Our target was an Immunity protein 45 domain-containing protein from Bacteroides, with this sequence: MVKLINYTEYLSRGAILKCKGKYPYEDTLYFMVAEQIGVQAYQLWTISGYYAGMILHKLPSDANYETYAVSTKWLVGNWHEWGYIDCPLEDVWAVENEELFSNLNIKMLNSSY

We started from a helical minibinder of 88 residues: MKSPREIAYEIMRNNSPEEAREKLGDLLAERFGASPDELEAFARNSDAYFDYYESKDFTPEERIDFRTAARLLQFAYIRQLREEAERR

The predicted pose of the binder on its target:
Amino acid sequence: MVKLINYTEYLSRGAILKCKGKYPYEDTLYFMVAEQIGVQAYQLWTISGYYAGMILHKLPSDANYETYAVSTKWLVGNWHEWGYIDCPLEDVWAVENEELFSNLNIKMLNSSY
Amino acid sequence: MKSPREIAYEIMRNNSPEEAREKLGDLLAERFGASPDELEAFARNSDAYFDYYESKDFTPEERIDFRTAARLLQFAYIRQLREEAERR
């Protein structure tokens, strides 16, 4: 994972944000970049803990990087309003979903011999 | 002076899920004008409070405060339902 502030130009659909949680969330929180239904825009879903499956924020289309992702620059610049603001921006980590699970597959193959 | 967001977190920390739901509802009614029917919807449906604040002329600070309180209301409701189910 890479700090969000040092991430590449965009977060693809399925990208994961790792945050520090504040009660009533758990100490470690994961959010995912998801598409909205019926609108060309994205949203942040909670994907960890007791509240997994709940939407944190529906992002405005201003957040879009072209038609296919969330702009990293926009999300960093708007974290104070559209992020999980109880986690300081400097403590937010990001990874693409495919990259995360590709690494797990490599480790699982090596371990399961 | 404590913001609605700070008050909402204190309510969550200091109360049972049922009491927190009631007090967060009171907070949302008093500070944001939410009706009983709207409060019921916020607790049950994430889209309800997203649609609510989009229909209002909130400042950015009011929006953050409202979203936090409404989310915590929904969390209290979910926790209450889970605890009831576990007692069966």

The site on the target consisted of a short stretch of strand, Leu56 to Lys58, and several loops. Pro24, Tyr25, Tyr50, Tyr51 and Met54 offered nonpolar and aromatic surface, while Lys22, Lys58, Glu81 and Asp86 supplied charges. The binder met this site mainly with helix 5, supported by helices 1 and 4. Computation, not experiment, lay behind every structure and every effect on binding described here. A script chose the substitutions, and each candidate was compared with the parent sequence, meaning the best design up to that point.

The first candidate carried R71Y, in helix 5, where the binder's Arg71 rested against the target's Leu56. It was predicted to underperform the parent sequence by a wide margin. The variant could not be placed on the target with confidence, so there were no new contacts to interpret. Perhaps a rigid ring could not fit where the flexible arginine had.

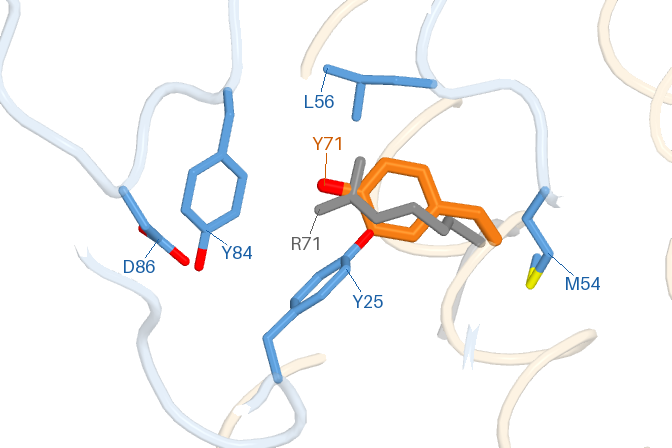
R71Y, with the old side chain in gray, the new one in orange, and the target's Tyr25, Met54, Leu56, Tyr84 and Asp86 in blue. Here and below, any dashes link polar atoms that lie close in one sampled model; the discussion ignores those that don't recur across predictions.

About a turn along the helix, Q74M replaced a glutamine that lay against the target's Met54. What this did to predicted binding was weaken it severely. No reliable bound arrangement emerged, leaving the cause unclear. Pairing one methionine with another sounds reasonable, but this position may have needed a polar tip.

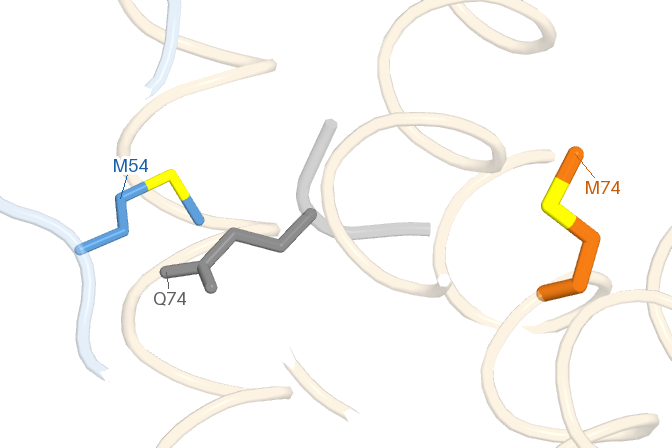
Q74M, laid onto the earlier design's pose, beside the target's Met54.

Next came R67H, also in helix 5. The binder's Arg67 touched the target's His57 and Trp82 and hydrogen-bonded to the backbone of Glu81. In the modelled complex, this was an affinity-enhancing change. His67 stayed against His57 and bonded instead to the backbone of the target's Leu56, while the binder's Pro60 and Arg63 gained contact with the target's Glu81 and Trp82, respectively. The shorter side chain probably let this end of the helix settle closer. R67H was carried forward.

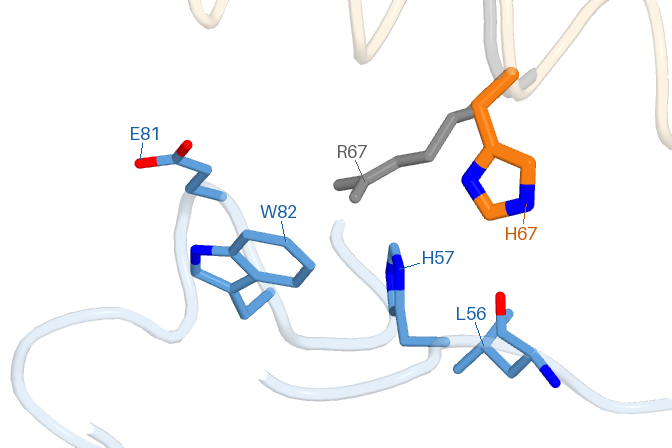
R67H among the target's Leu56, His57, Glu81 and Trp82.

On that new parent sequence, Q74R again replaced the glutamine beside the target's Met54. Our model estimated that it boosted binding. Arg74 simply kept the Met54 contact, so the contacts did not explain the gain. Arginine can lay its hydrocarbon stem on a neighbour while keeping a charged tip in water, which might distinguish it from methionine, although the two were tried on different parents. Q74R was kept too.

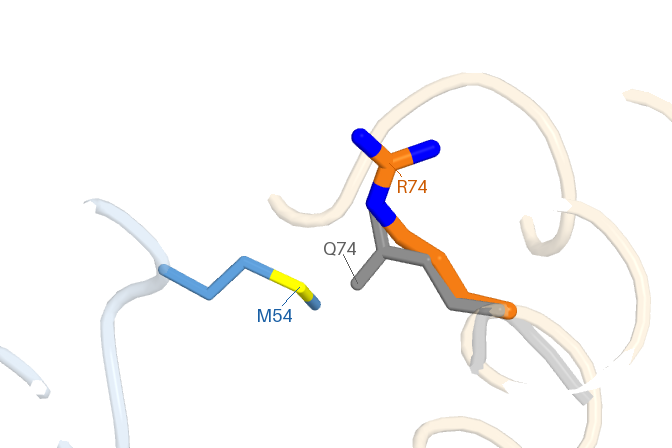
Q74R next to the target's Met54.

One residue further on, F75R replaced a phenylalanine nestled among the target's Pro24, Tyr25, Tyr51 and Met54. Its computed standing was far below that of the parent sequence. No trustworthy complex was obtained, and the likely reason was the cost of burying a charge in a largely nonpolar patch.

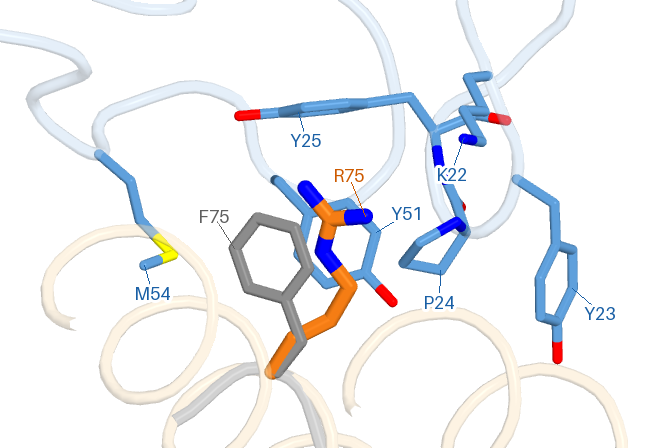
F75R, laid onto the earlier design's pose, with the target's Lys22, Tyr23, Pro24, Tyr25, Tyr51 and Met54.

Over in helix 1, Y9A replaced a tyrosine that leaned on the target's Lys22 and Asp86 and hydrogen-bonded to the latter. The effect on modelled binding was to weaken it. Ala9 made no lasting contact, and the binder's Arg5 also lost its hold on the target's Ile85 and its salt bridge to Asp86. The tyrosine therefore seemed to steady its neighbour as well as making contacts of its own.

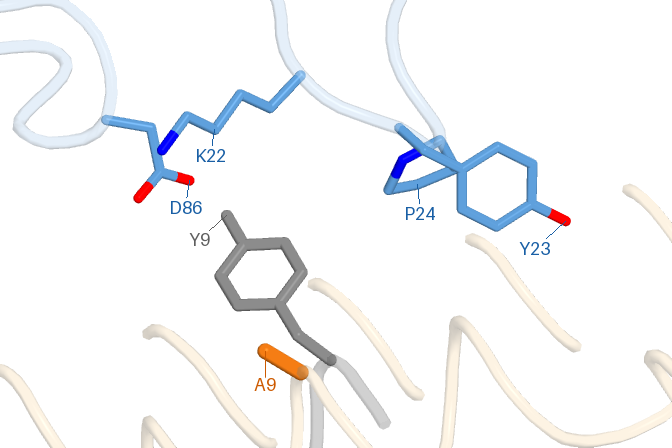
Y9A with the target's Lys22, Tyr23, Pro24 and Asp86.

Near the far end of helix 5, R82H changed an arginine that touched the target's Tyr50. For the complex, this was computed to be an affinity-neutral change. His82 kept the contact and added a hydrogen bond to Tyr50, while the binder's Arg79 traded its hydrogen bond to the target's Tyr23 for contact with Tyr50. Gain and loss may have cancelled, and Arg82 stayed.

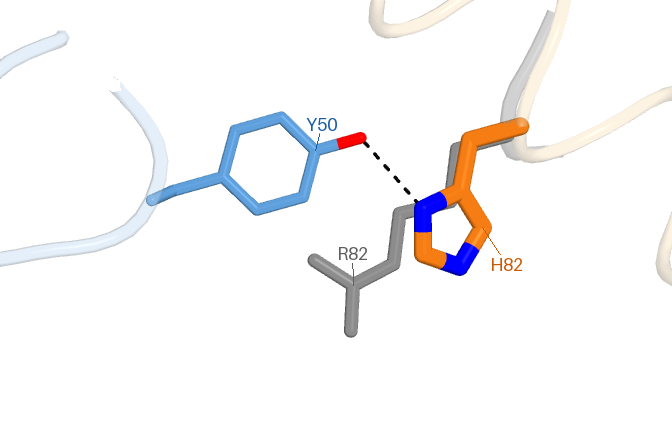
R82H beside the target's Tyr50.

Toward the start of that helix, I64L altered an isoleucine lying against the target's Glu81. Our model estimated that it diminished binding. Leu64 still touched Glu81 and also reached the target's Ile85, so the contacts gave no clear explanation. Possibly the shape of isoleucine, branched close to the backbone, suited the space better.

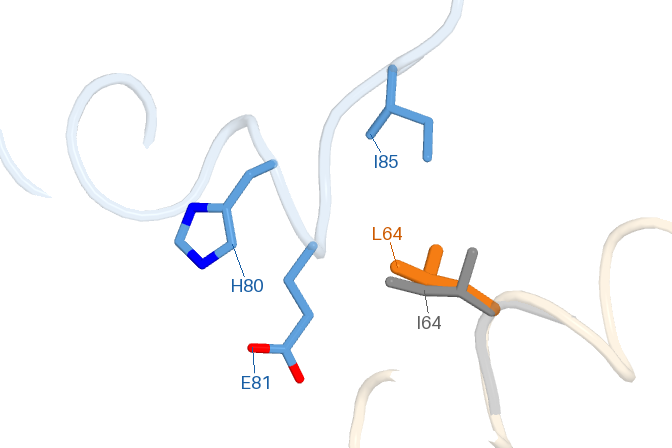
I64L with the target's His80, Glu81 and Ile85.

The candidate A41N took us to helix 3, where the binder's Ala41 had no persistent contact with the target. In predicted binding, it roughly matched the parent sequence. Asn41 found no partner either, as one would expect away from the interface, and the alanine was retained.

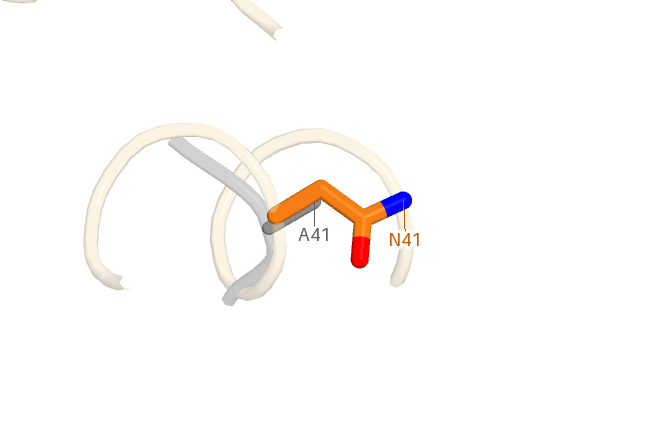
A41N, with no target residue close enough to be drawn.

Back in helix 5, I78Y replaced an isoleucine that sat against the target's Tyr50 and Met54. What it did to computed binding was leave it about as it was. Tyr78 kept those neighbours and added a hydrogen bond to Tyr50 that involved the backbone. The position apparently had room for a ring but gained little from it, and Ile78 remained.

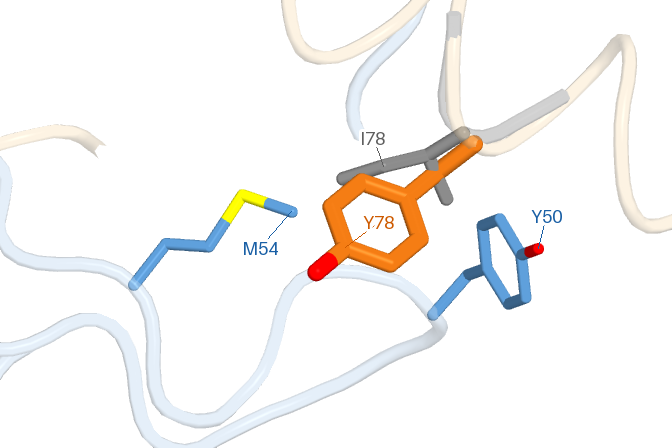
I78Y with the target's Tyr50 and Met54.

Then R71W returned to the binder's Arg71 and its contact with the target's Leu56. In the modelled complex, it was a strongly affinity-reducing change. Yet Trp71 touched the target's Tyr25, Leu56 and Tyr84, and the binder's Ile78 reached the target's Tyr51, so the contacts did not account for the drop. Taken with R71Y, this suggested that arginine's charge or flexibility mattered more here than aromatic surface.

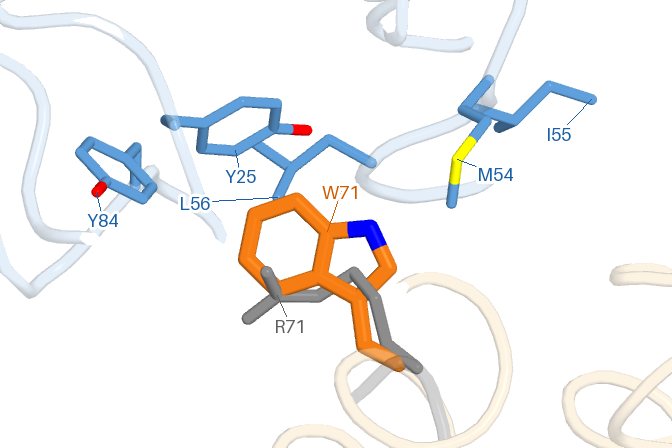
R71W among the target's Tyr25, Met54, Ile55, Leu56 and Tyr84.

With I64R, the isoleucine facing the target's Glu81 became a positively charged residue. Our model estimated that binding declined. Arg64 formed no salt bridge with Glu81, and in fact left it for the target's Ile85. As with leucine, losing isoleucine's compact fit was a plausible cause. A nearby opposite charge did not guarantee a pairing.

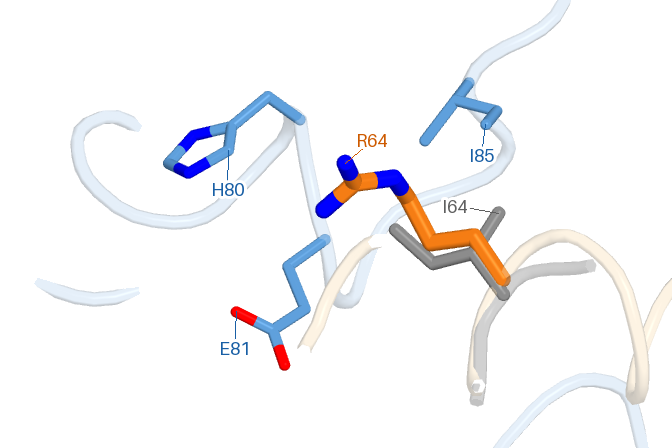
I64R with the target's His80, Glu81 and Ile85.

In helix 4, F50W changed a phenylalanine that lay along the target's Ile55, Leu56, His57 and Lys58. This candidate was predicted to fall far short of the parent sequence. Its placement on the target became uncertain. The larger ring may have been too bulky for a close fit against the strand.

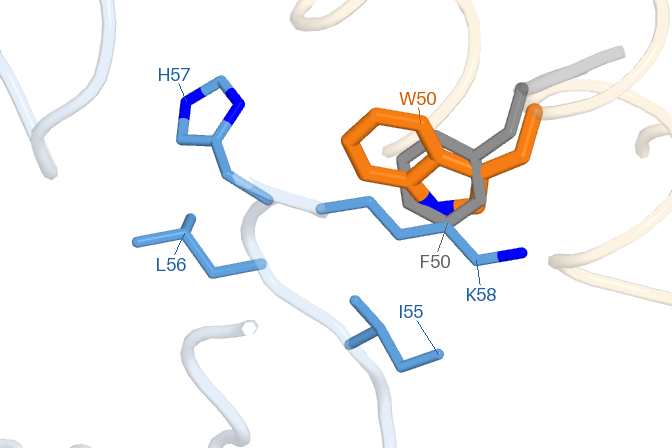
F50W alongside the target's Ile55, Leu56, His57 and Lys58.

The substitution F75I revisited the helix 5 phenylalanine among the target's Pro24, Tyr25, Tyr51 and Met54. What it did to predicted binding was strengthen it greatly. Ile75 kept the same partners, while the binder's His67 came to rest on the target's Leu56, Arg71 hydrogen-bonded to the target's Tyr25, and Ile78 reached the target's Tyr51. A smaller side chain that was still nonpolar probably let the whole helix seat more snugly. F75I joined R67H and Q74R in the parent sequence.

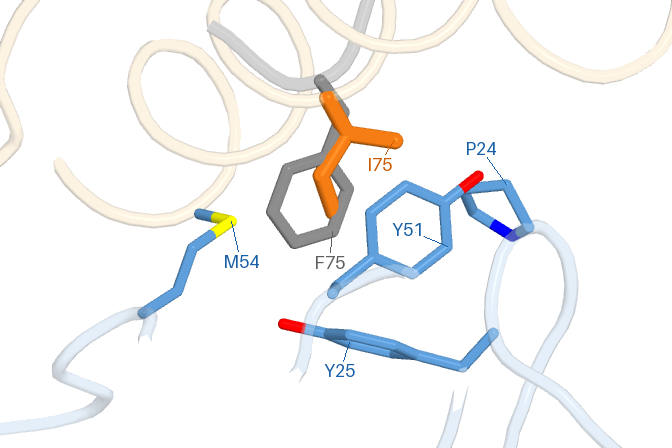
F75I among the target's Pro24, Tyr25, Tyr51 and Met54.

Next, H67R put arginine back in place of the histidine that now both touched the target's Leu56 and bonded to its backbone. For the complex, this was computed to be an affinity-reducing change. Arg67 returned to the target's Trp82 and the Glu81 backbone, and the binder's Pro60 and Arg63 lost their packing against that loop. This supported the idea, now in a second background, that histidine allowed a closer fit.

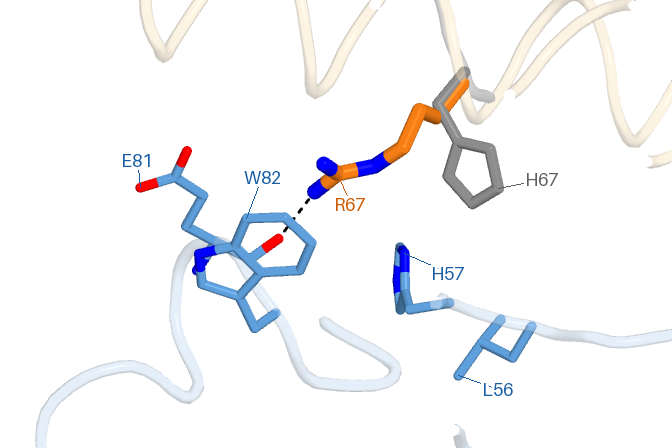
H67R with the target's Leu56, His57, Glu81 and Trp82.

In helix 4, S46N replaced a serine that only grazed the target's Met54 and Ile55. Our model estimated that binding was essentially unchanged. Asn46 made fuller contact with both and hydrogen-bonded to the backbone of the target's Gly53 and Ile55. Those bonds may only have repaid the cost of taking polar groups out of water, and Ser46 stayed.

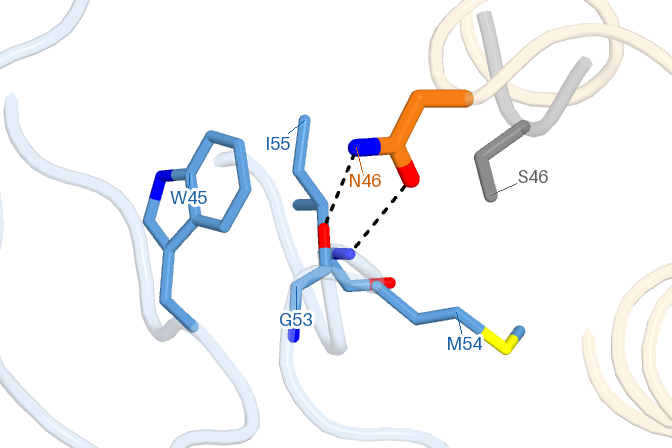
S46N with the target's Trp45, Gly53, Met54 and Ile55.

In helix 1, R13G replaced an arginine that touched the target's Tyr23 and lay near the like charge of its Lys22. The candidate's computed standing was about level with the parent sequence. Gly13 merely brushed Tyr23, so relief from repulsion may have offset the lost contact and glycine's poor fit to a helix. The substitution was not adopted.

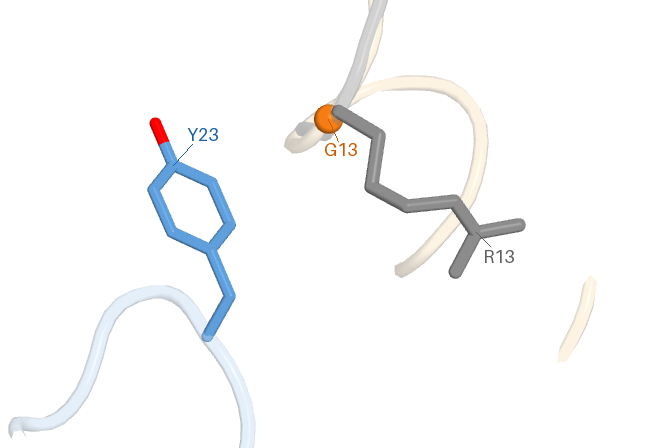
R13G beside the target's Tyr23.

With I75M, methionine replaced the isoleucine among the target's Pro24, Tyr25, Tyr51 and Met54. The effect on modelled binding was to leave it much the same. Met75 held those contacts, although the binder's Arg13 let go of the target's Tyr23, and Arg71 lost both the Leu56 contact and the Tyr25 hydrogen bond. That bond was therefore unlikely to explain the gain from F75I by itself, and a nonpolar side chain without a ring looked like the common factor. Ile75 stayed.

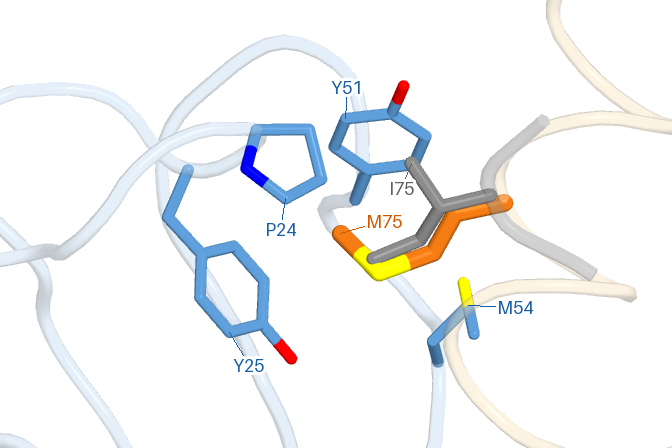
I75M among the target's Pro24, Tyr25, Tyr51 and Met54.

The best design overall carried R67H, Q74R and F75I. Its interface was modelled with confidence, and it was predicted to bind far better than the starting design. Here is its sequence: MKSPREIAYEIMRNNSPEEAREKLGDLLAERFGASPDELEAFARNSDAYFDYYESKDFTPEERIDFHTAARLLRIAYIRQLREEAERR

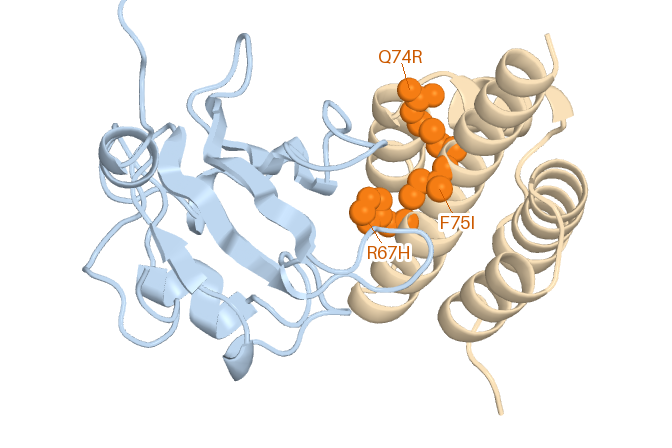
The whole final complex, with the target in pale blue, the binder in pale orange, and the side chains that differ from the start as orange spheres.

So what did this target want from a binder? The predictions favored a well-seated helix 5, with isoleucine or methionine at position 75 against the target's Pro24, Tyr25, Tyr51 and Met54. Along the same helix, they favored histidine at 67 to bond with the backbone of the target's Leu56, arginine at 71 and 74 over its Leu56 and Met54, and isoleucine at 64 beside its Glu81. On the supporting helices, they favored the binder's Phe50 against the target's strand and Tyr9, together with Arg5, at the target's Asp86. Binder positions 13, 41, 46, 78 and 82 tolerated the substitutions tried, without predicted benefit.

The predictions argued against charge at 75, large aromatic rings at 71, tryptophan at 50, methionine at 74, leucine or arginine at 64, and trimming Tyr9 to alanine. Extra contacts and hydrogen bonds often brought no computed gain, and what seemed to count most was whether a side chain's size and shape let its neighbours fit as well.